Our target is a DUF7661 domain-containing protein from Gammaproteobacteria: MKFDIFGKKILEVTRQGNEWQACYCGTGGVKRKAEDIRIPAGINEAELEDYIADIFHEWANAEHPHIIRLS

Our starting nanobody, numbered straight along the chain: QVQLVESGGGLVQAGDSLRVSCAGSGFTFSLYTMGWFRQAPGKEREFVASILKDRWPDYADSVRGRFTISRDNAESMMYLQMNSLKPEDTAVYYCAAQESYDGGLFREDLIDYWGQGTQVTVSS

A model of the two together, with the target as the first chain:
């Protein structure tokens, strides 16, 4: 799943085993592990959008007031 | 003046359940990530559970499926329901409050306020 985080970054979240993995998607297809966040294993896929919106809430701005699920 | 006051600790047998509570005062409780750490004798303090807002619990692997964290923001209370207790759960349990929930991080070095702790002892 990919999320546009208030117009500032693209976050890709994938399930690996019992864990969530998160990467920031850069230009040119470069991905970096998102070491500044934690996604609890108990968050299910349907809850991810709301959770991501909560943990990035200070990034919200007038031009981009919501996160956008891209995939 | 910020206060976190734990209660409900005690001596129980392995397999028993126990509920510990934390009462917060002197801050806007609902704005904080609340959680529990524990420290056994001779060990470093370790994360047990946290709850971001009243919606997003997180747990250490050693307690997942046995412990349940909850909070009542209207009463400024947080709870830890501990089921299927083991001797390894013996520790002082600390209430902890962290002002920011950016990134979903809840770590000892980010904690703003600590309670005094409540002893939980599980005998075999």
């Amino acid at each position: 799943m990919k999320f546009d985080i208030f117009g500032k970054k693209i976050l890709e979240v994938t399930r690996q085993g019992n864990e969530w993995q998160a990467c920031y998607c850069g230009t040119g297809g470069v991905k970096r592990k998102a070491e500044d966040i934690r996604i609890p294993a108990g968050i299910n896929e349907a809850e991810l959008e709301d959770y991501i919106a909560d943990i990035f809430h200070e990034w919200a701005n007038a031009e981009h007031p919501h996160i956008i699920r891209l995939s | 003046q910020v206060q976190l006051v734990e209660s409900g600790g005690g001596l129980v047998q392995a397999g028993d359940s126990l509920r510990v509570s934390c009462a917060g005062s002197g801050f806007t409780f609902s704005l904080y990530t609340m959680g529990w750490f524990r420290q056994a004798p001779g060990k470093e303090r370790e994360f047990v559970a946290s709850i971001l807002k009243d919606r997003w619990p997180d747990y250490a692997d050693s307690v997942r499926g046995r412990f349940t964290i909850s909070r009542d923001n209207a009463e400024s209370m947080m709870y830890l329901q501990m089921n299927s207790l083991k001797p390894e759960d013996t520790a002082v349990y600390y209430c902890a409050a962290q002002e920011s929930y950016d990134g979903g991080l809840f770590r000892e070095d980010l904690i703003d306020y600590w309670g005094q702790g409540t002893q939980v002892t599980v005998s075999s």

Nothing here has been measured at the bench: the structures and the effects on binding all come from a model.

## Mutant 1: two charges in CDR3

So, the binder with Asp102 to Ser and Arg107 to Glu versus the running best, our starting design: they are predicted to bind about the same. Asp102 sits near another negative charge, the target's Glu58, and serine replaces that repulsion with a hydrogen bond. Position 107 makes no lasting contact either way. The friendlier chemistry brings no net gain, so we keep the starting design.

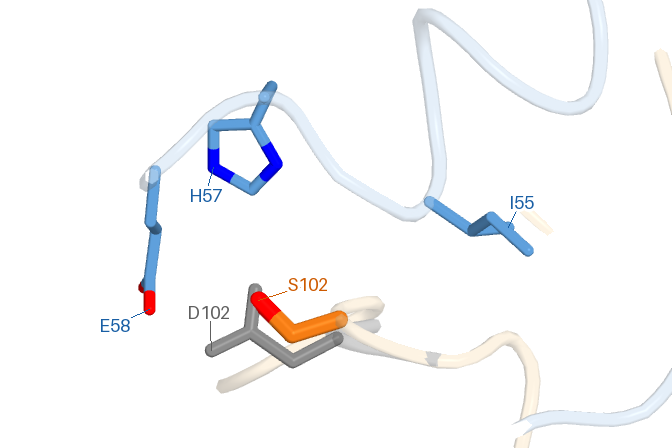
Asp102 to Ser, with the old side chain gray, the new one orange, and target Ile55, His57 and Glu58 blue. The close-ups each come from a single predicted structure, whose polar contacts are dashed; a bond that most other predictions lack is treated as absent in the text.

## Mutant 2: the basic residues of CDR2

With Lys53 to Gly and Arg55 to Lys present, the binder's hold is predicted to loosen. Lys53 and Arg55 form salt bridges with the target's helical Asp54 and Asp50, respectively. Glycine has no side chain to offer, and the new Lys55 only grazes Asp54. Losing both bridges probably explains the drop.

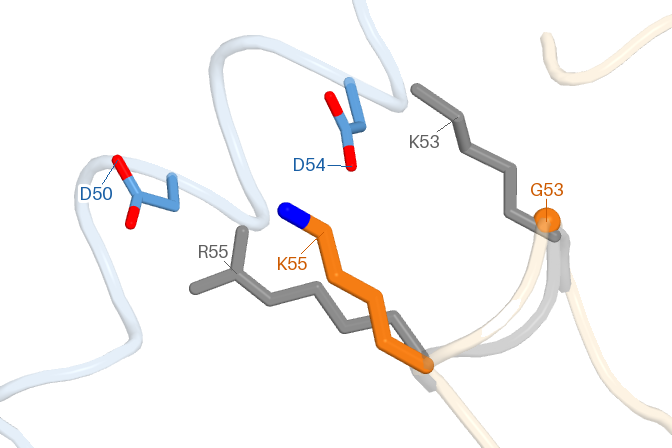
Arg55 to Lys and Lys53 to Gly, beside target Asp50 and Asp54.

## Mutant 3: the rings of CDR2

If we introduce Trp56 to His and Pro57 to Val into the binder, we expect much looser binding. Trp56 lies against the target's Ile43, Glu47, Asp50 and Tyr51 and hydrogen-bonds to Asp54, while Pro57 just brushes target Pro40. The mutant cannot be placed reliably, perhaps because histidine is too small to cover that surface.

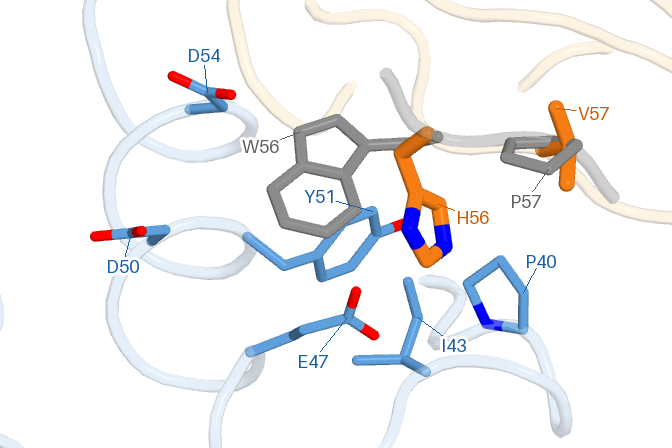
Trp56 to His and Pro57 to Val, overlaid on the earlier pose, with target Pro40, Ile43, Glu47, Asp50, Tyr51 and Asp54.

## Mutant 4: an arginine and a glycine

Now the binder with Arg55 to Trp and Gly104 to Asp versus the running best: predicted binding is far weaker, with no dependable pose. CDR2 gives up the charge that pairs with target Asp50. In CDR3, Gly104 sits lightly against the target's Arg38, Tyr51 and Ile55, where a side chain may not fit comfortably.

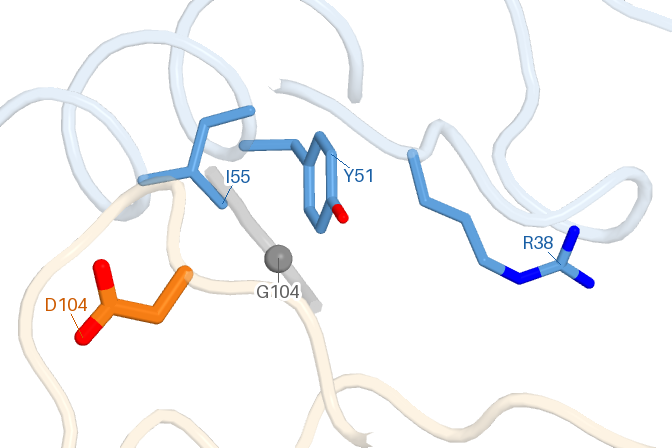
Gly104 to Asp, overlaid on the earlier pose, with target Arg38, Tyr51 and Ile55.

## Mutant 5: an arginine and a leucine

Once Arg55 to His and Leu105 to Trp are present, the binder's modelled hold loosens sharply. Leu105, in CDR3, rests on the target's loop residues Asp36 and Ile37. Tryptophan may be too bulky there, and a mostly neutral histidine is a poor partner for target Asp50. Without a trustworthy pose, both ideas remain guesses.

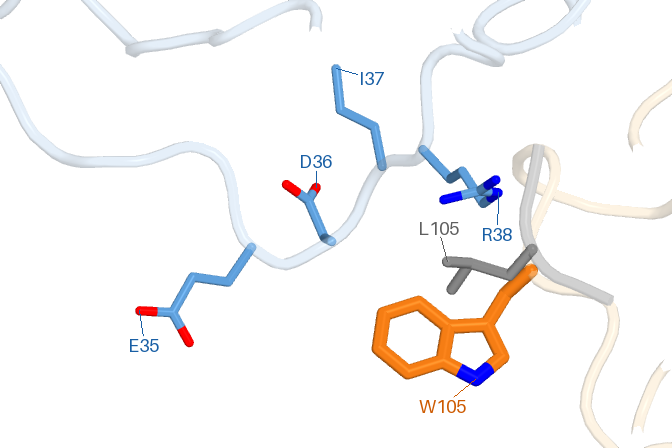
Leu105 to Trp, overlaid on the earlier pose, with target Glu35, Asp36, Ile37 and Arg38.

## Mutant 6: longer side chains

If we give the binder Asp58 to Glu in CDR2 and Gly103 to Lys in CDR3, the prediction is looser binding. Position 58 keeps its salt bridge to target Arg38 but stops packing against Arg38 and Pro40.

Gly103 makes backbone hydrogen bonds with the target's Arg38 and Ile55. Lysine keeps only the first, while bridging to target Asp36 and lying against Asp36, Ile37, Phe56 and Trp59. The binder's Leu105 also loses its packing on Asp36. Apparently the new contacts don't repay the lost ones.

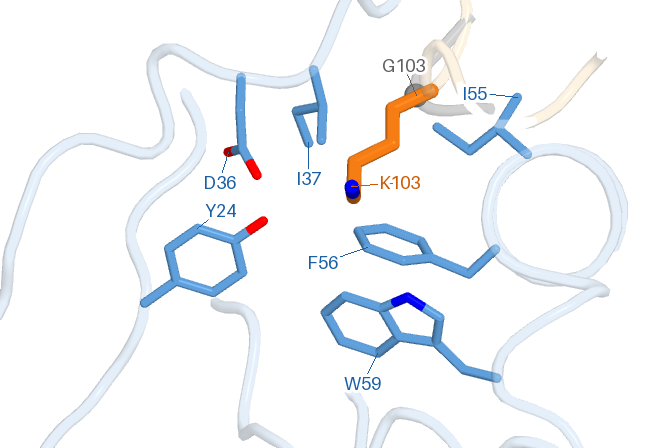
Gly103 to Lys, among target Tyr24, Asp36, Ile37, Ile55, Phe56 and Trp59.

## Mutant 7: neighbours in CDR3

So, the binder with Tyr101 to Ala and Asp102 to Lys versus the running best: predicted binding is about level. Tyr101 packs against the target's Asp54 and His57, whereas alanine meets Ile55. Lys102 only skims target Asp36, and the binder's Ser100 gains a hydrogen bond to target Glu58. The tyrosine seems replaceable, but we stay with the starting design.

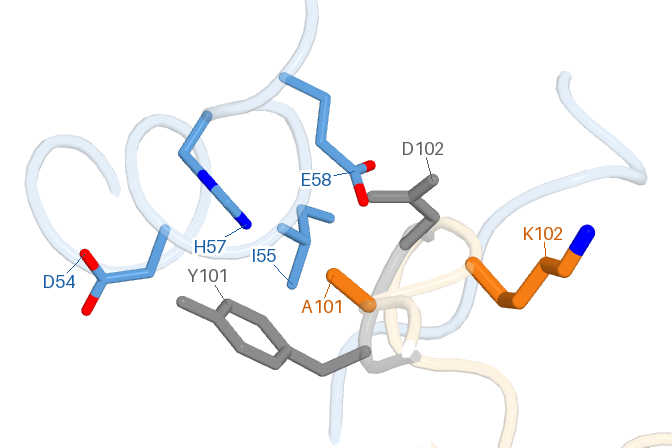
Tyr101 to Ala and Asp102 to Lys, beside target Asp54, Ile55, His57 and Glu58.

## Mutant 8: an amide in CDR3

Provided Tyr101 to Leu and Gly104 to Asn are present, we expect the binder's hold to loosen greatly. Leu101 hardly reaches target Glu58. Asn104 packs against the target's Arg38 and Ile55 and hydrogen-bonds to Tyr51 and the Arg38 backbone. But the binder's Gly103 loses its own bond to that backbone, suggesting that asparagine disrupts the pairing next door.

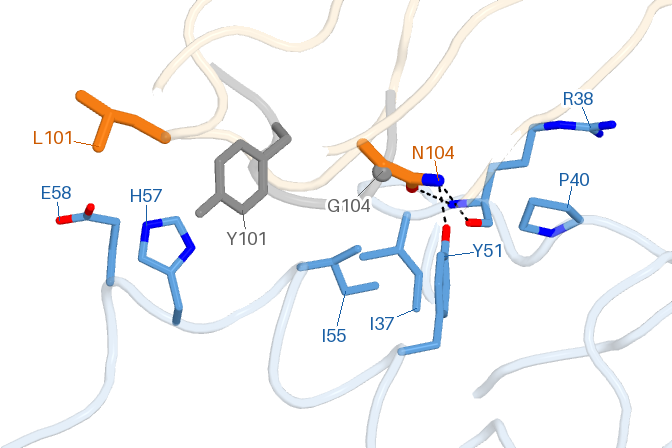
Gly104 to Asn and Tyr101 to Leu, with target Arg38, Tyr51, Ile55, His57 and Glu58.

## Mutant 9: an acid in CDR3

If we put Tyr101 to Phe and Gly104 to Asp into the binder, computed binding is much looser. The pose changes: Asp104 bridges to the target's Lys9, and Phe101 grazes Lys9 and Trp59. A plausible reading is that aspartate doesn't suit the spot glycine occupies.

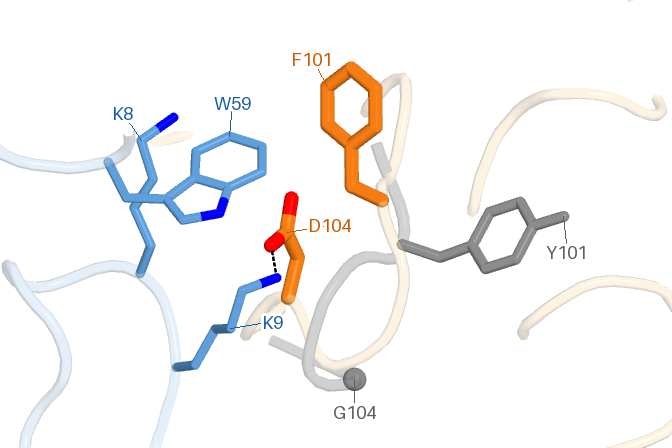
Gly104 to Asp and Tyr101 to Phe, with the old binder overlaid on the new pose, near target Lys8, Lys9 and Trp59.

## Mutant 10: two polar replacements

Next, the binder with Trp56 to Asp and Gly104 to Gln versus the running best: the mutant is predicted to bind far more weakly. No convincing pose emerges. We have traded a broad ring for a negative charge near the target's acidic Glu47, Asp50 and Asp54, and glutamine may crowd position 104 besides.

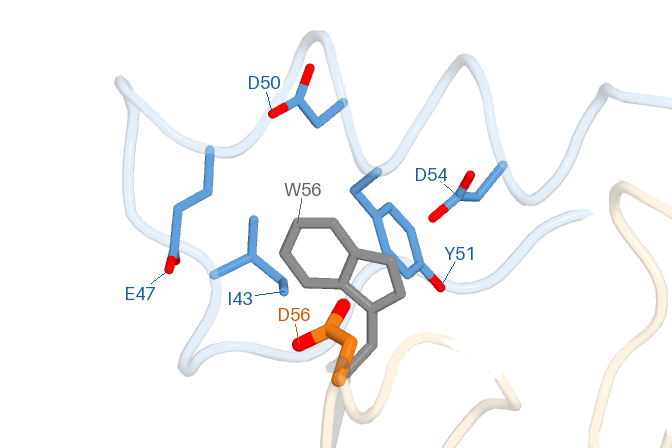
Trp56 to Asp, overlaid on the earlier pose, with target Ile43, Glu47, Asp50, Tyr51 and Asp54.

## Mutant 11: one ring in, one out

With Asp58 to Trp and Tyr101 to Gln in place, the binder's predicted grip slackens greatly. Tryptophan lies along the target's Arg38, Ile39 and Pro40, and glutamine packs against and hydrogen-bonds to target His57. The salt bridge to Arg38 is gone, though, and may matter more than the added packing.

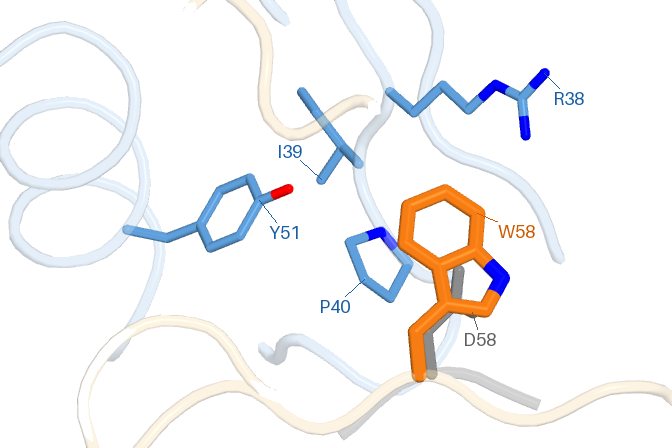
Asp58 to Trp, beside target Arg38, Ile39, Pro40 and Tyr51.

## Mutant 12: shorter side chains

If we introduce Lys53 to Thr and Leu105 to Val into the binder, we expect much weaker binding, and the pose becomes uncertain. Threonine cannot form the salt bridge to target Asp54, and valine may fall short of target Asp36 and Ile37. We can't separate the two effects.

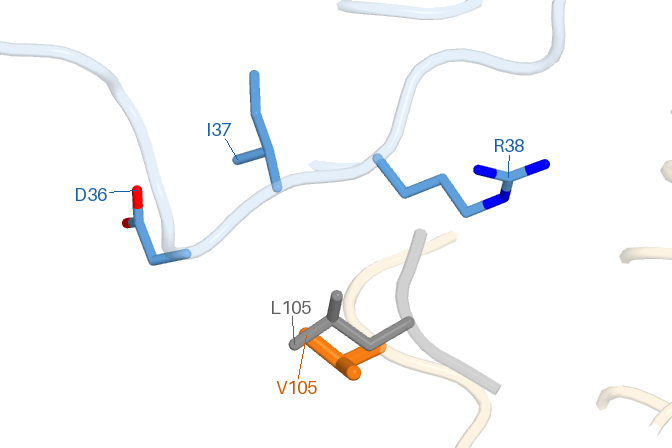
Leu105 to Val, overlaid on the earlier pose, with target Asp36, Ile37 and Arg38.

## Mutant 13: two hydrophobic replacements

So, the binder with Pro57 to Phe and Tyr101 to Ile versus the running best: the mutant is predicted to bind tighter. Phe57 only brushes target Pro40, as proline does. Ile101 keeps the packing against target His57 and drops that against Asp54. These contacts don't explain the gain. Both mutations go forward in our new running best.

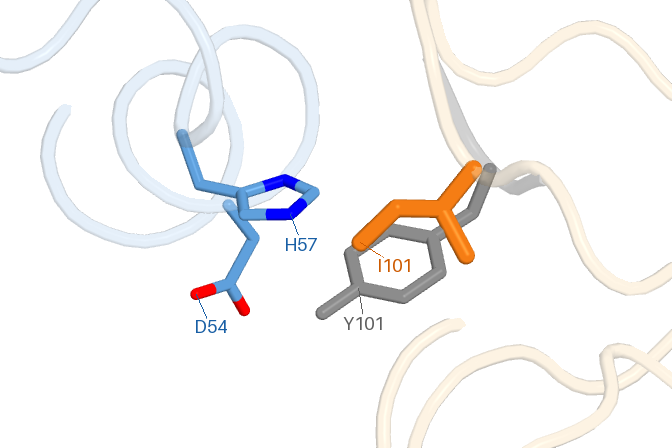
Tyr101 to Ile, beside target Asp54 and His57.

## Mutant 14: a glycine and an isomer

Provided Lys53 to Gly and Leu105 to Ile are present, the binder's hold is predicted to loosen sharply. Isoleucine still covers the target's Asp36 and Ile37, and adds Arg38. But the salt bridge to target Asp54 disappears, and the binder's Arg55 stops packing against target Asp50, so the missing lysine is the likelier cause.

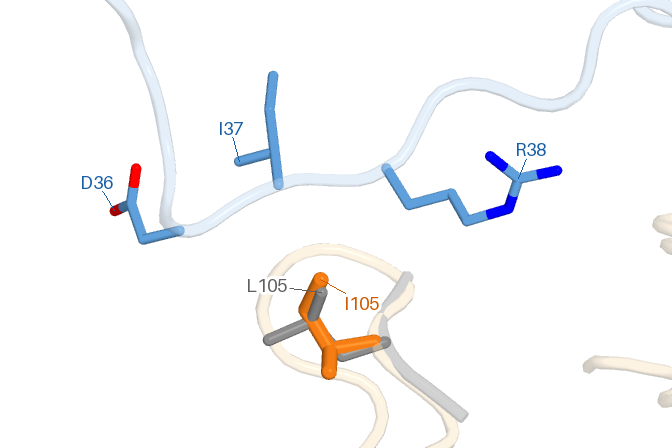
Leu105 to Ile, beside target Asp36, Ile37 and Arg38.

## Mutant 15: along CDR3

If we give the binder Asp102 to Ser and Leu110 to Lys, the model shows far looser binding. This time serine makes no hydrogen bond to the target's Glu58 and merely grazes Asp36 and Ile55. Position 110 has no stable target contact before or after. The contacts leave so large a loss unexplained.

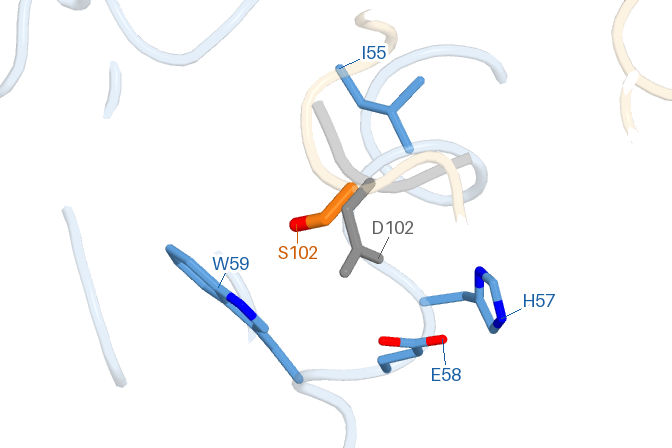
Asp102 to Ser, with target Ile55, His57, Glu58 and Trp59.

## Mutant 16: moving a negative charge

Now the binder with Asp58 to Thr and Leu105 to Glu versus the running best: predicted binding is far weaker, with no reliable placement. Threonine lacks the charge that pairs with target Arg38, and glutamate would bring an acid up to target Asp36 and the hydrophobic Ile37. Either could be costly.

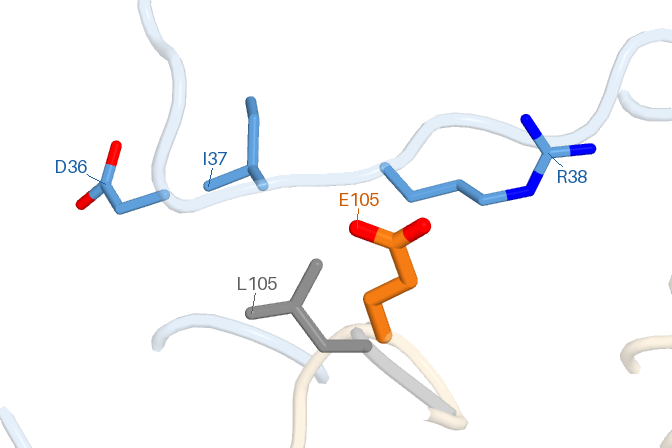
Leu105 to Glu, overlaid on the earlier pose, with target Asp36, Ile37 and Arg38.

## Mutant 17: two serines

With Trp56 to Ser and Gly104 to Ser present, the binder's computed hold loosens greatly, and no clear pose remains. Serine presumably cannot span the target surface around Ile43 and Tyr51 as tryptophan does, and even this small side chain may intrude at position 104.

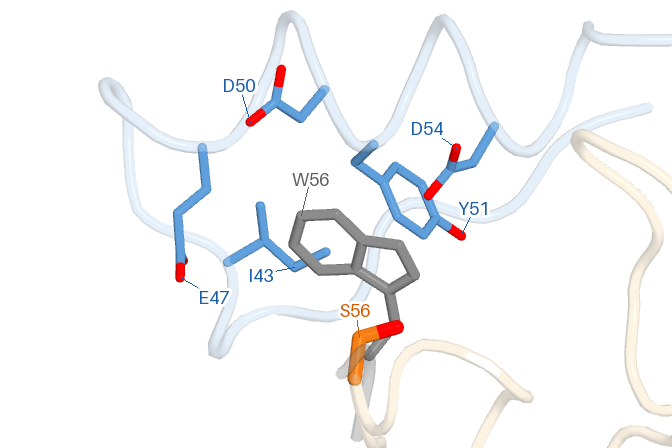
Trp56 to Ser, overlaid on the earlier pose, with target Ile43, Glu47, Asp50, Tyr51 and Asp54.

## Mutant 18: arginine and histidine in CDR3

If we introduce Ile101 to Arg and Asp102 to His into the binder, what we expect to see is tighter binding. Where isoleucine packs only against the target's His57, arginine lies along Ile55, His57 and Glu58. It also hydrogen-bonds to the backbone of target Asp54 and, through its own backbone, to Glu58.

His102 just brushes target Asp36, and the repulsion with Glu58 is gone. A more positive loop plausibly suits this acidic helix, though neither mutation is tested alone. We carry both forward.

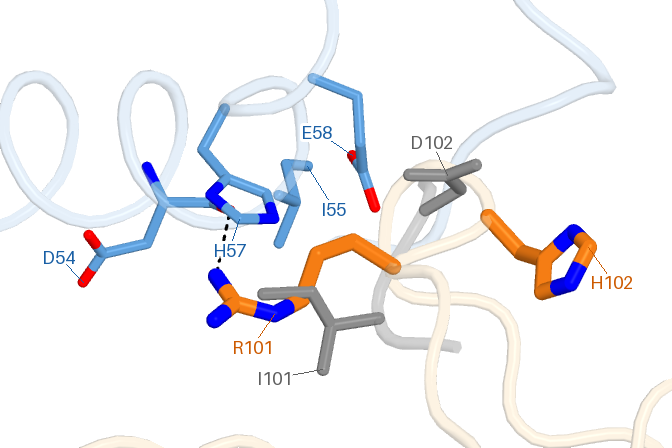
Ile101 to Arg and Asp102 to His, beside target Asp54, Ile55, His57 and Glu58.

## What this target wants

The best design overall carries Pro57 to Phe, Tyr101 to Arg and Asp102 to His. Its interface is modelled with confidence, and it is predicted to bind tighter than the start.

Here is its sequence: QVQLVESGGGLVQAGDSLRVSCAGSGFTFSLYTMGWFRQAPGKEREFVASILKDRWFDYADSVRGRFTISRDNAESMMYLQMNSLKPEDTAVYYCAAQESRHGGLFREDLIDYWGQGTQVTVSS

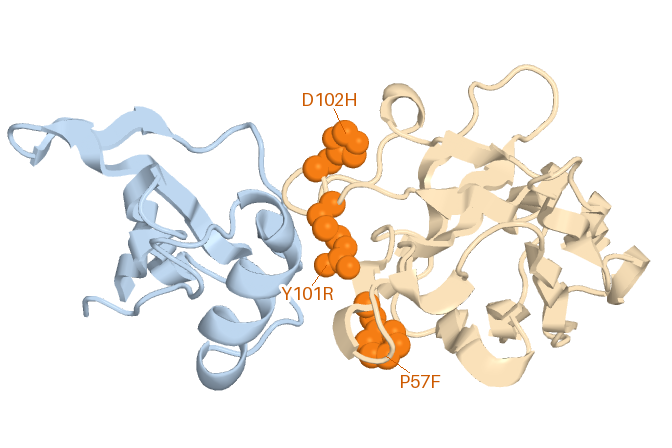
The whole final complex, with the target pale blue, the binder pale orange, and side chains that differ from the start as orange spheres.

Because the mutations come in pairs, our lessons about single positions are inferences. In the binder's CDR2, the predictions favor a broad aromatic, Trp56, against the target's Ile43 and Tyr51. Around it they favor complementary charges: Lys53 for target Asp54, Arg55 for target Asp50, and Asp58 for target Arg38. Binder position 57 accepts phenylalanine.

In CDR3, they favor Gly103 for backbone pairing, Gly104 for a close approach, and a medium-sized hydrophobic residue, Leu105, against target Asp36 and Ile37. Binder positions 101 and 102 have room for change, and do best with a long, positive, hydrogen-bonding arginine beside a histidine.

The predictions argue against shrinking the binder's Trp56, giving Gly104 a side chain, or trading away salt bridges and backbone hydrogen bonds for extra packing.